The target is the SUKH-4 immunity protein of a toxin-antitoxin system from Actinoplanes.

Target sequence: MITKTRRLPSVDARDLEGWAGVGNVLRLTPATVARWRVPEQARTLLVDVGLPRLDTRFIPDPQHGDEPALPTMYVIGREQITPNHVHEAGCTECGYFGLREGSGEVVYRWLRHDGDLLVNSSLQHFLYFLHKQGAASVRYEGVNEEKMMRLYERVVARLEARDPLALGDESSFWKARFSRLWG

Starting binder, a 66-residue minibinder: MSRRERLRSLFDDLIDLYEFARALLRDARRSNPDLARELQRLLKRIFVAMIYVYSFYAYIVRFRRR

The two are predicted to dock like this:
């Protein structure tokens, strides 16, 4: 029997604040997430670790209600695609990140598209890889484009080892986000 | 035209293409399920391409600030 045990390094709020900056990691309250229908681990992470801002690529914007704000999806944030875009509730111009009701898988949804793009198998995986992206960005911004590209290659390799379902088909979110940087 | 402007223009064109294909899908759903299935695949590919193009745009903006 092939073991499926993959040890994912923990990420805490201090890790995220190290590159996002103090005040740029949004923690939810226990009351906000108490009735969300997602795994307890995800609710705990939203409260104890939080959601880091990564430029316009991930903007913490969690819903406040008990029911999924989008069909089958508890919204936790968005990607702002358009410069000068003024975000309003129900905006169809952003990509939305959320937790799939029940499973807690992290998905990416553009409201004009029928269907989701799987980002990660869990919020823990998502925060790990978002942390890797953010830390690499701060470390190598203004230093060396080649080193940045090599670091992103290693991040993709870590995704393959730690969350292979997120990279398992041709339309992977993280493949799309990273693979153009190689050239 | 700058690389930034070309990428933004490409992104806008992808949105237009997506909406055109979505209209074709709406028409195909009742009458041509094989075509509808292919259009759904096309829509997903355009959507992923939009993520690619935006990723390059964000990368260029980040490095061009220097």

Every structure and every verdict on binding below was computed; none was measured in an experiment.

## Variant 1: I51->L

I51 sits on the binder's second helix, where it packed against the target's Y108 and A176. The mutation to leucine kept the side chain greasy and the same size, changing only its shape. The modelled interface was essentially unchanged, so the starting design remained the best design so far. L51 still packed on Y108 but no longer on A176. Elsewhere, the binder's F63 gained contact with the target's S137, while Y59 lost E145. The likely reason for the even result is that one aliphatic side chain replaced another.

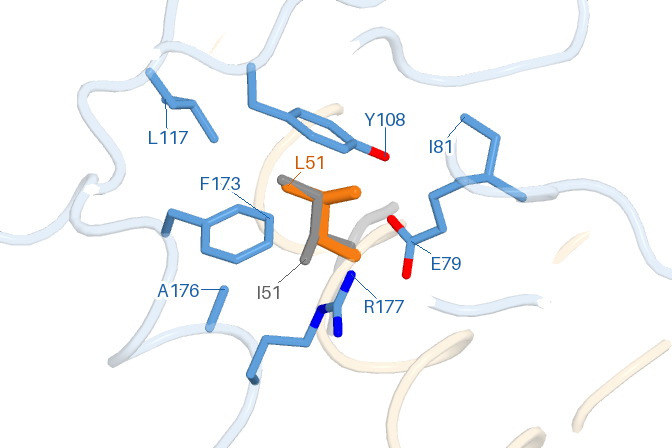
I51->L on the binder, with the old side chain in gray, the new one in orange and target residues including Y108, L117 and A176 in blue. Here and below, any dashes link polar atoms that lie close in one sampled model; the discussion ignores those that don't recur across predictions.

## Variant 2: L43->A and Y59->F

Both mutations were on helix 2. L43 made only a marginal contact with the target's H113, and Y59 packed on the target's E145. Alanine shortened the first side chain; phenylalanine removed the hydroxyl from the second. Predicted affinity was lower, and neither mutation was kept. The new residues could not be placed reliably in the model, so the contacts do not show which change did the harm.

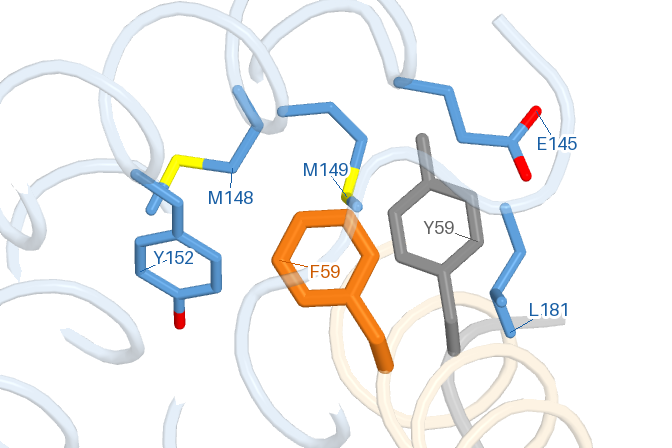
Y59->F on the binder, with the target's E145, M148 and Y152 among the residues drawn.

## Variant 3: Y18->F and I51->K

Y18, on helix 1, packed on the target's W110, R112 and H113, and its side chain hydrogen-bonded to H113 and to the backbone of R112. I51 packed on Y108 and A176, as before. Together the two mutations were predicted to destabilize the complex, and the starting design stayed in place. Neither new side chain had a dependable position. Phenylalanine cannot make tyrosine's side-chain hydrogen bonds, and lysine brings charge to a greasy spot; either could have contributed, but this variant cannot separate them.

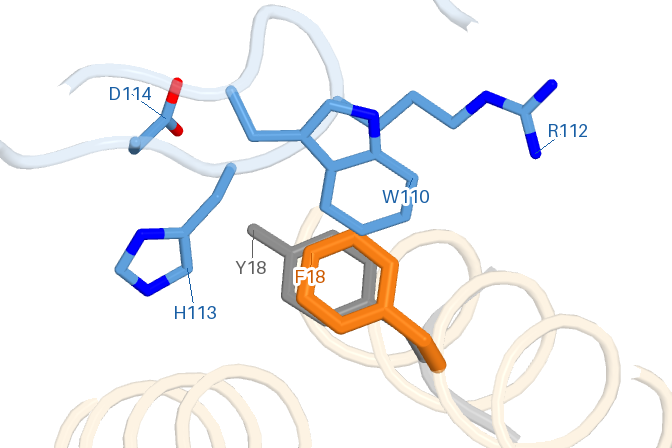
Y18->F on the binder, with the target's W110, R112, H113 and D114.

## Variant 4: L43->A and Y54->H

L43->A appeared again, this time with a mutation at Y54 on helix 2. Y54 was one of the binder's busiest residues: it packed on the target's R57, E79, Q80 and I81, and its side chain hydrogen-bonded to T56 and to the backbone of Q80. The modelled interface deteriorated, and both mutations were dropped. H54 had no trustworthy placement. A smaller ring may not replace all that tyrosine did there, though L43->A could share the blame.

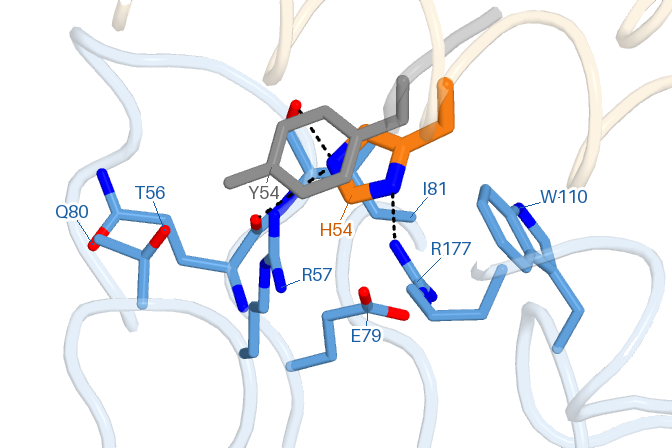
Y54->H on the binder, with the target's T56, R57, E79, Q80 and I81 among the residues drawn.

## Variant 5: L43->R and F56->T

L43 now became a long, charged arginine, while F56, also on helix 2 and only grazing the target's L181, became a small, polar threonine. The pair was predicted to be damaging and was not carried forward. The model gave no reliable contacts for either new residue, so the cause stays open.

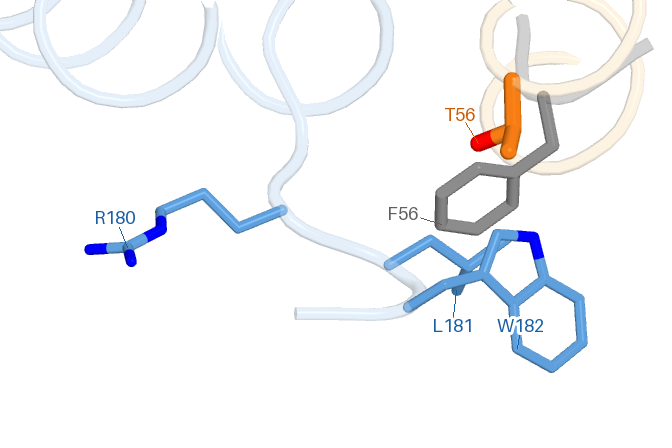
F56->T on the binder, with the target's R180, L181 and W182.

## Variant 6: K44->T and R66->H

K44, on helix 2, packed on the target's S171; R66, in the loop at the binder's end, packed on G142. Exchanging both was predicted to be tolerated, with no clear gain, so the best design so far did not change. T44 hydrogen-bonded to the target's H113, and the binder's Q40 picked up a hydrogen bond to the backbone of D114. H66 held no steady contact. New polar contacts may have offset those lost.

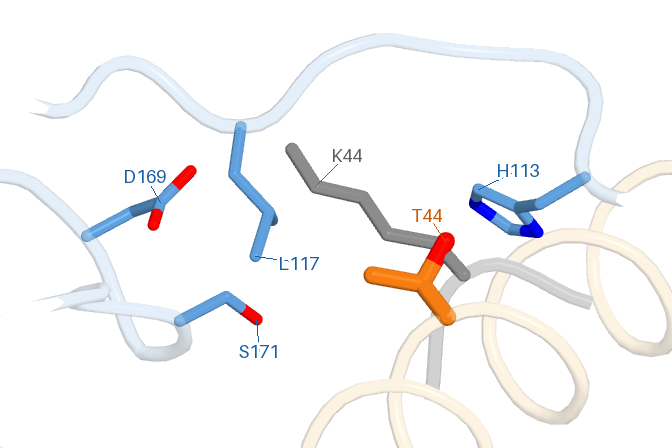
K44->T on the binder, with the target's H113, L117, D169 and S171.

## Variant 7: Y18->H

This single mutation returned to Y18, whose ring lay against the target's W110, R112 and H113 and whose side chain hydrogen-bonded to H113 and to the backbone of R112. The modelled interface improved, and H18 was carried forward in the new best design. Histidine still packed on W110 and H113 and kept a hydrogen bond to H113, although the one to R112's backbone was gone. The binder's R22 now packed on R112, and its R64 formed a salt bridge with E145. Histidine probably suits this site because it is both aromatic and polar.

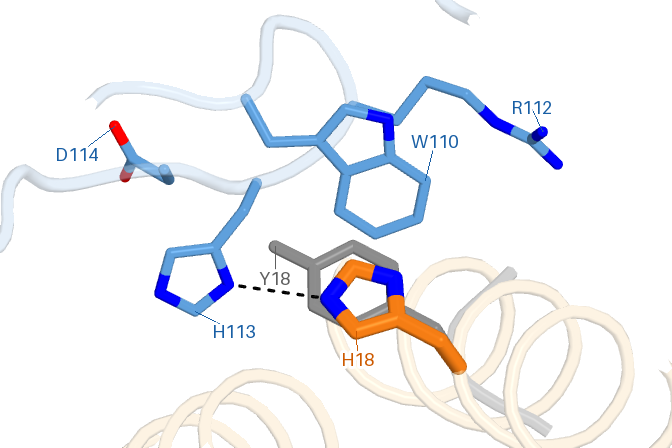
Y18->H on the binder, with the target's W110, R112, H113 and D114.

## Variant 8: F63->R

F63, near the end of helix 2, packed on the target's S137, E141 and M148. Arginine replaced its greasy ring with a long positive charge. Predicted affinity was about the same, so F63 stayed. R63 hydrogen-bonded to the backbone of V143, and the binder's R66 gained a salt bridge with E141 while R64 lost its own with E145. These exchanges plausibly balanced out.

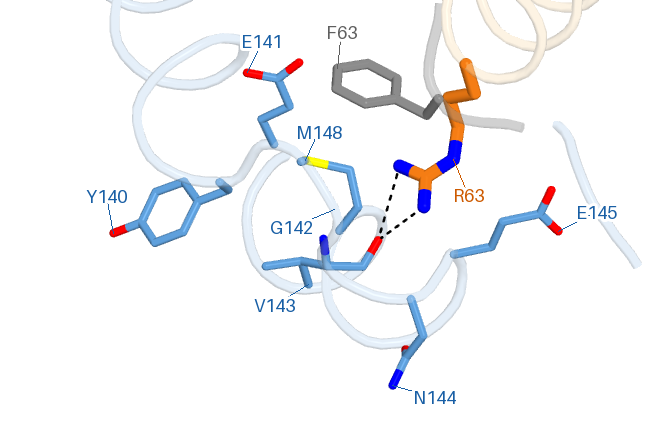
F63->R on the binder, with the target's E141, V143, E145 and M148 among the residues drawn.

## Variant 9: F56->D

In the current model F56 packed on the target's W182. Aspartate took away the ring and introduced a negative charge. The mutation was predicted to be tolerated but brought no advantage, and F56 was retained. D56 formed a salt bridge with the target's R180, while the binder's R3 lost its salt bridge with E145 and ended up near the like-charged R180. A new charge pair may thus have paid for the lost aromatic packing.

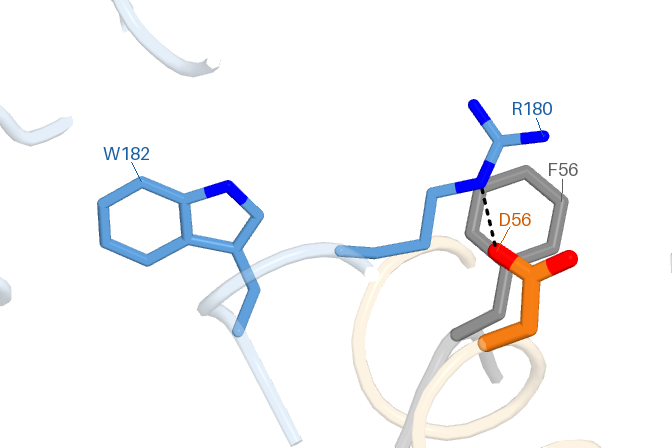
F56->D on the binder, with the target's R180 and W182.

## Variant 10: V48->Y

V48, in the middle of helix 2, packed on the target's L117 and S171. Tyrosine is much larger and carries a hydroxyl. The variant was predicted to destabilize the complex, so V48 remained. Yet Y48 touched more of the target: it packed on L117, E170, S171 and A176 and hydrogen-bonded to the backbones of E170, S171 and S172. Meanwhile, the binder's S55 lost its hydrogen bond to R57, and R64 lost its salt bridge with E145. The bulk of tyrosine may have cost more than its contacts returned.

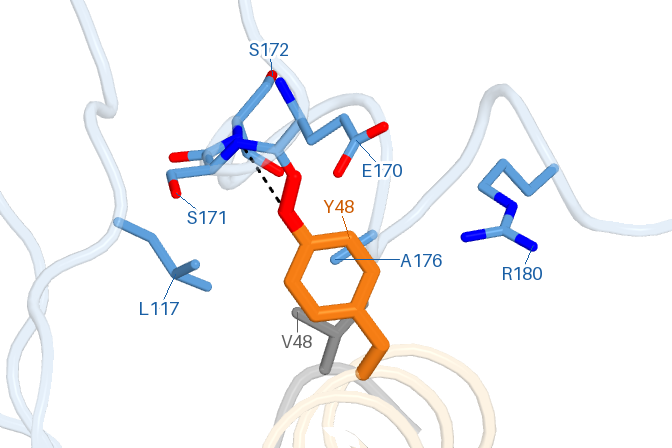
V48->Y on the binder, with the target's L117, E170, S171 and A176 among the residues drawn.

## Variant 11: V48->I and I51->L

Here V48, packed on the target's L117 and S171, grew slightly into isoleucine, and I51, packed on Y108 and A176, became leucine again. Together they were predicted to be advantageous, and both entered the best design so far. I48 kept both of its predecessor's contacts; L51 kept Y108 only. The binder's Y52 now packed on K175, and S55 hydrogen-bonded to the backbone of A176. I51->L alone had made no difference in the starting design, but that does not prove that I48 earned the gain.

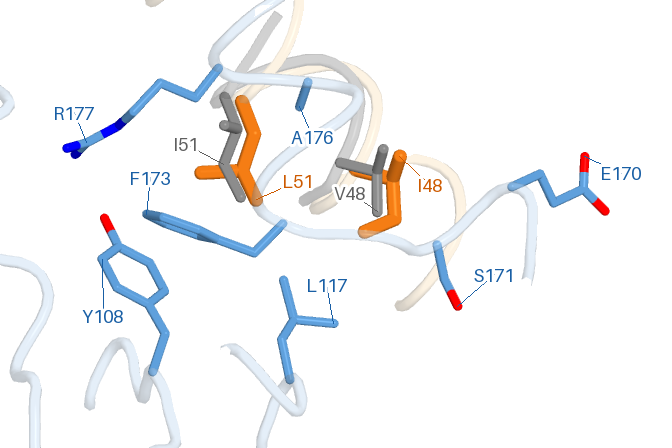
V48->I and I51->L on the binder, with the target's Y108, L117, S171 and A176 among the residues drawn.

## Variant 12: I48->V and F63->W

One mutation restored the original valine at 48, where isoleucine packed on L117 and S171. The other enlarged F63, which in this model packed on the target's N144 and E145. The modelled interface held steady, and I48 and F63 were both kept. V48 touched only S171, and W63 made little more than a passing contact with S137. The contacts look poorer, yet the prediction did not follow them.

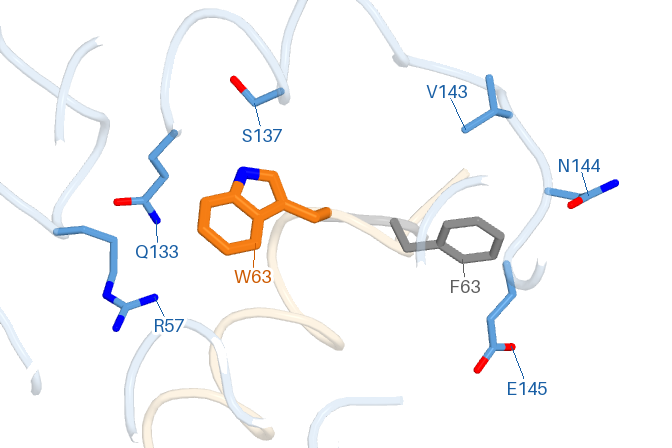
F63->W on the binder, with the target's S137, V143, N144 and E145 among the residues drawn.

## Variant 13: Y52->K

Y52, on helix 2, packed on the target's K175, A176 and S179. Lysine replaced its aromatic ring with a flexible, positively charged chain. Predicted affinity was higher, and K52 joined the best design so far. It packed on A176, S179 and L181, while the binder's F56 gained contact with E145 and F63 with S137. S55 lost its hydrogen bond to A176's backbone. These modest shifts do not clearly explain the gain.

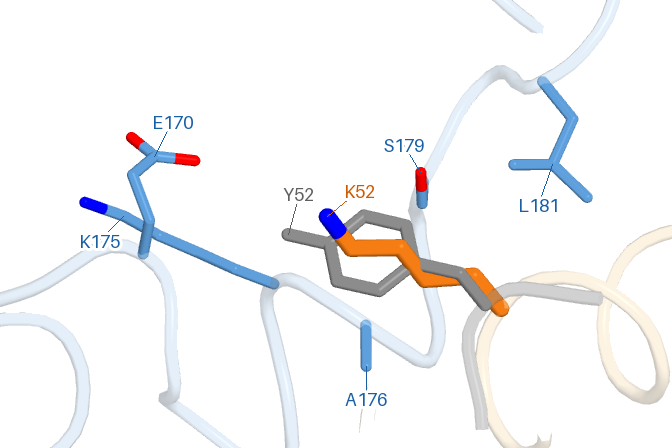
Y52->K on the binder, with the target's K175, A176, S179 and L181 among the residues drawn.

## Variant 14: S55->E

S55, a small residue on helix 2, packed on the target's R177 and hydrogen-bonded to its backbone. Glutamate is larger and negatively charged, with two target arginines nearby. The mutation was predicted to be severely damaging, and S55 stayed. E55 did form salt bridges with both R57 and R177, but the binder's F63 lost its packing on S137 and E141. The likeliest reason is size: a larger side chain may disturb a close fit that serine allows.

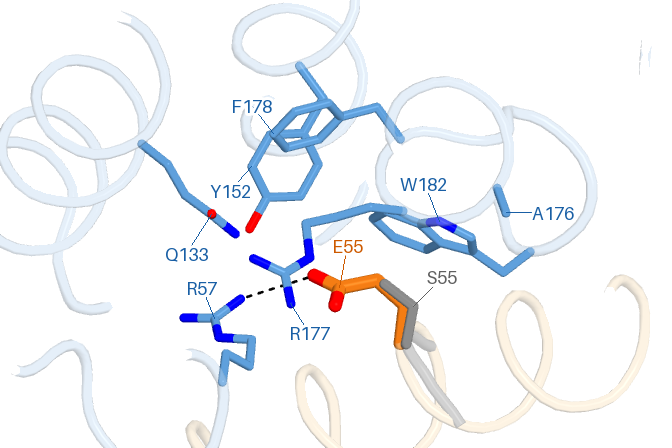
S55->E on the binder, with the target's R57, A176 and R177 among the residues drawn.

## Variant 15: F11->H

F11, on helix 1, packed on the target's I81 and T82. Histidine kept an aromatic ring but made it smaller and polar. The change was predicted to stabilize the complex, and H11 was carried forward. Its side chain hydrogen-bonded to the backbone of I81 and packed on P83, while the binder's A58 gained contact with R57. The added polarity probably helped by allowing that hydrogen bond.

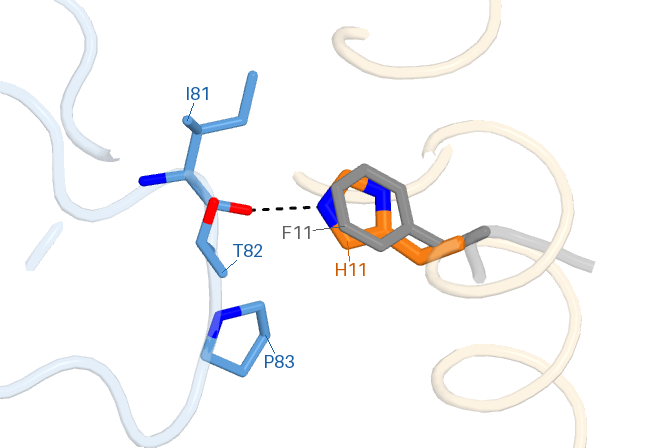
F11->H on the binder, with the target's I81, T82 and P83.

## Variant 16: R62->Y and R66->Q

R62, late in helix 2, formed a salt bridge with the target's D55, and R66 packed on E141 and formed a salt bridge with it. The two mutations removed both positive charges. Even so, the modelled interface improved, and both were adopted. Y62 packed on D55 and T56, whereas Q66 had no steady contact. The binder's F63 gained packing on L54 and a backbone-to-backbone hydrogen bond with G142. Aromatic packing by Y62 may have outweighed the lost charge pairs, but the two mutations were not tested apart.

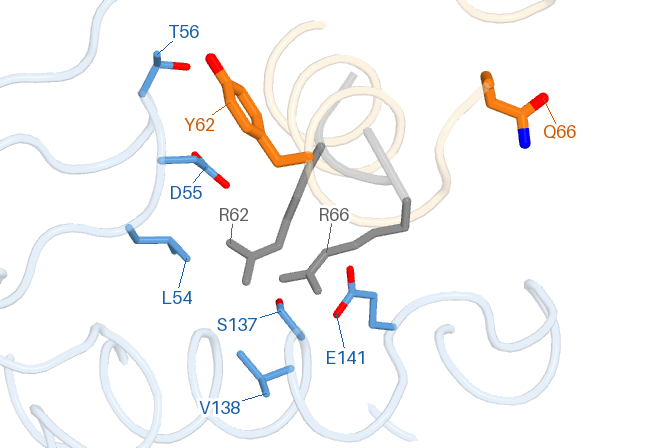
R62->Y and R66->Q on the binder, with the target's L54, D55, T56 and E141 among the residues drawn.

## Variant 17: R8->N and Y59->H

R8, on helix 1, packed on the target's P83, and Y59, on helix 2, packed on M148. Both were replaced by smaller polar residues. Predicted affinity was lower, and neither mutation was kept. N8 only grazed P83, while H59 still packed on M148. The binder's F63 lost its contacts with L54 and E141 and its backbone hydrogen bond with G142. Shortening R8 may have weakened its packing, but the share of each mutation is unknown.

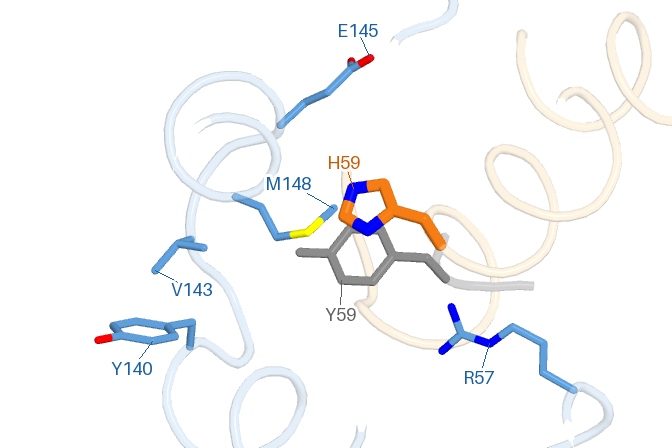
Y59->H on the binder, with the target's R57, E145 and M148 among the residues drawn.

## The final design

The overall best was the design from variant 16, carrying F11->H, Y18->H, V48->I, I51->L, Y52->K, R62->Y and R66->Q. Its predicted affinity was far higher than that of the starting design.

Final binder: MSRRERLRSLHDDLIDLHEFARALLRDARRSNPDLARELQRLLKRIFIAMLKVYSFYAYIVYFRRQ

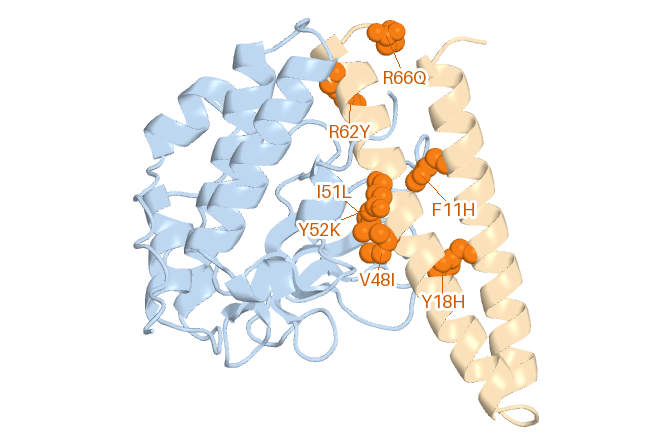
The whole final complex, with the target in pale blue, the binder in pale orange and the side chains that differ from the start as orange spheres.

## What this target wants from a binder

The predictions favor a helix 2 with a greasy center. F47, I48 and L51 lie against the target's Y108, W110, H113 and L117. Position 48 favors a modest aliphatic side chain over tyrosine, and position 51 accepts isoleucine or leucine; lysine there was tried only in a losing pair. Position 55 should stay small, since glutamate was heavily penalized despite its salt bridges. Y54 is best kept for its many contacts, though its replacement was never tested alone.

On helix 1, histidine is favored at 18, against W110 and H113, and at 11, beside I81 and P83. Lysine is favored at 52. Tyrosine at 62 is promising, but its gain came together with R66->Q. Positions 56 and 63 look more forgiving: each tolerated a charged replacement. Changes at 8, 43 and 59 came only in losing pairs, so caution is sensible there, not certainty.

The broader lesson is to avoid judging a mutation by its new contacts alone: Y48 and E55 both gained polar contacts, yet both were predicted to weaken binding.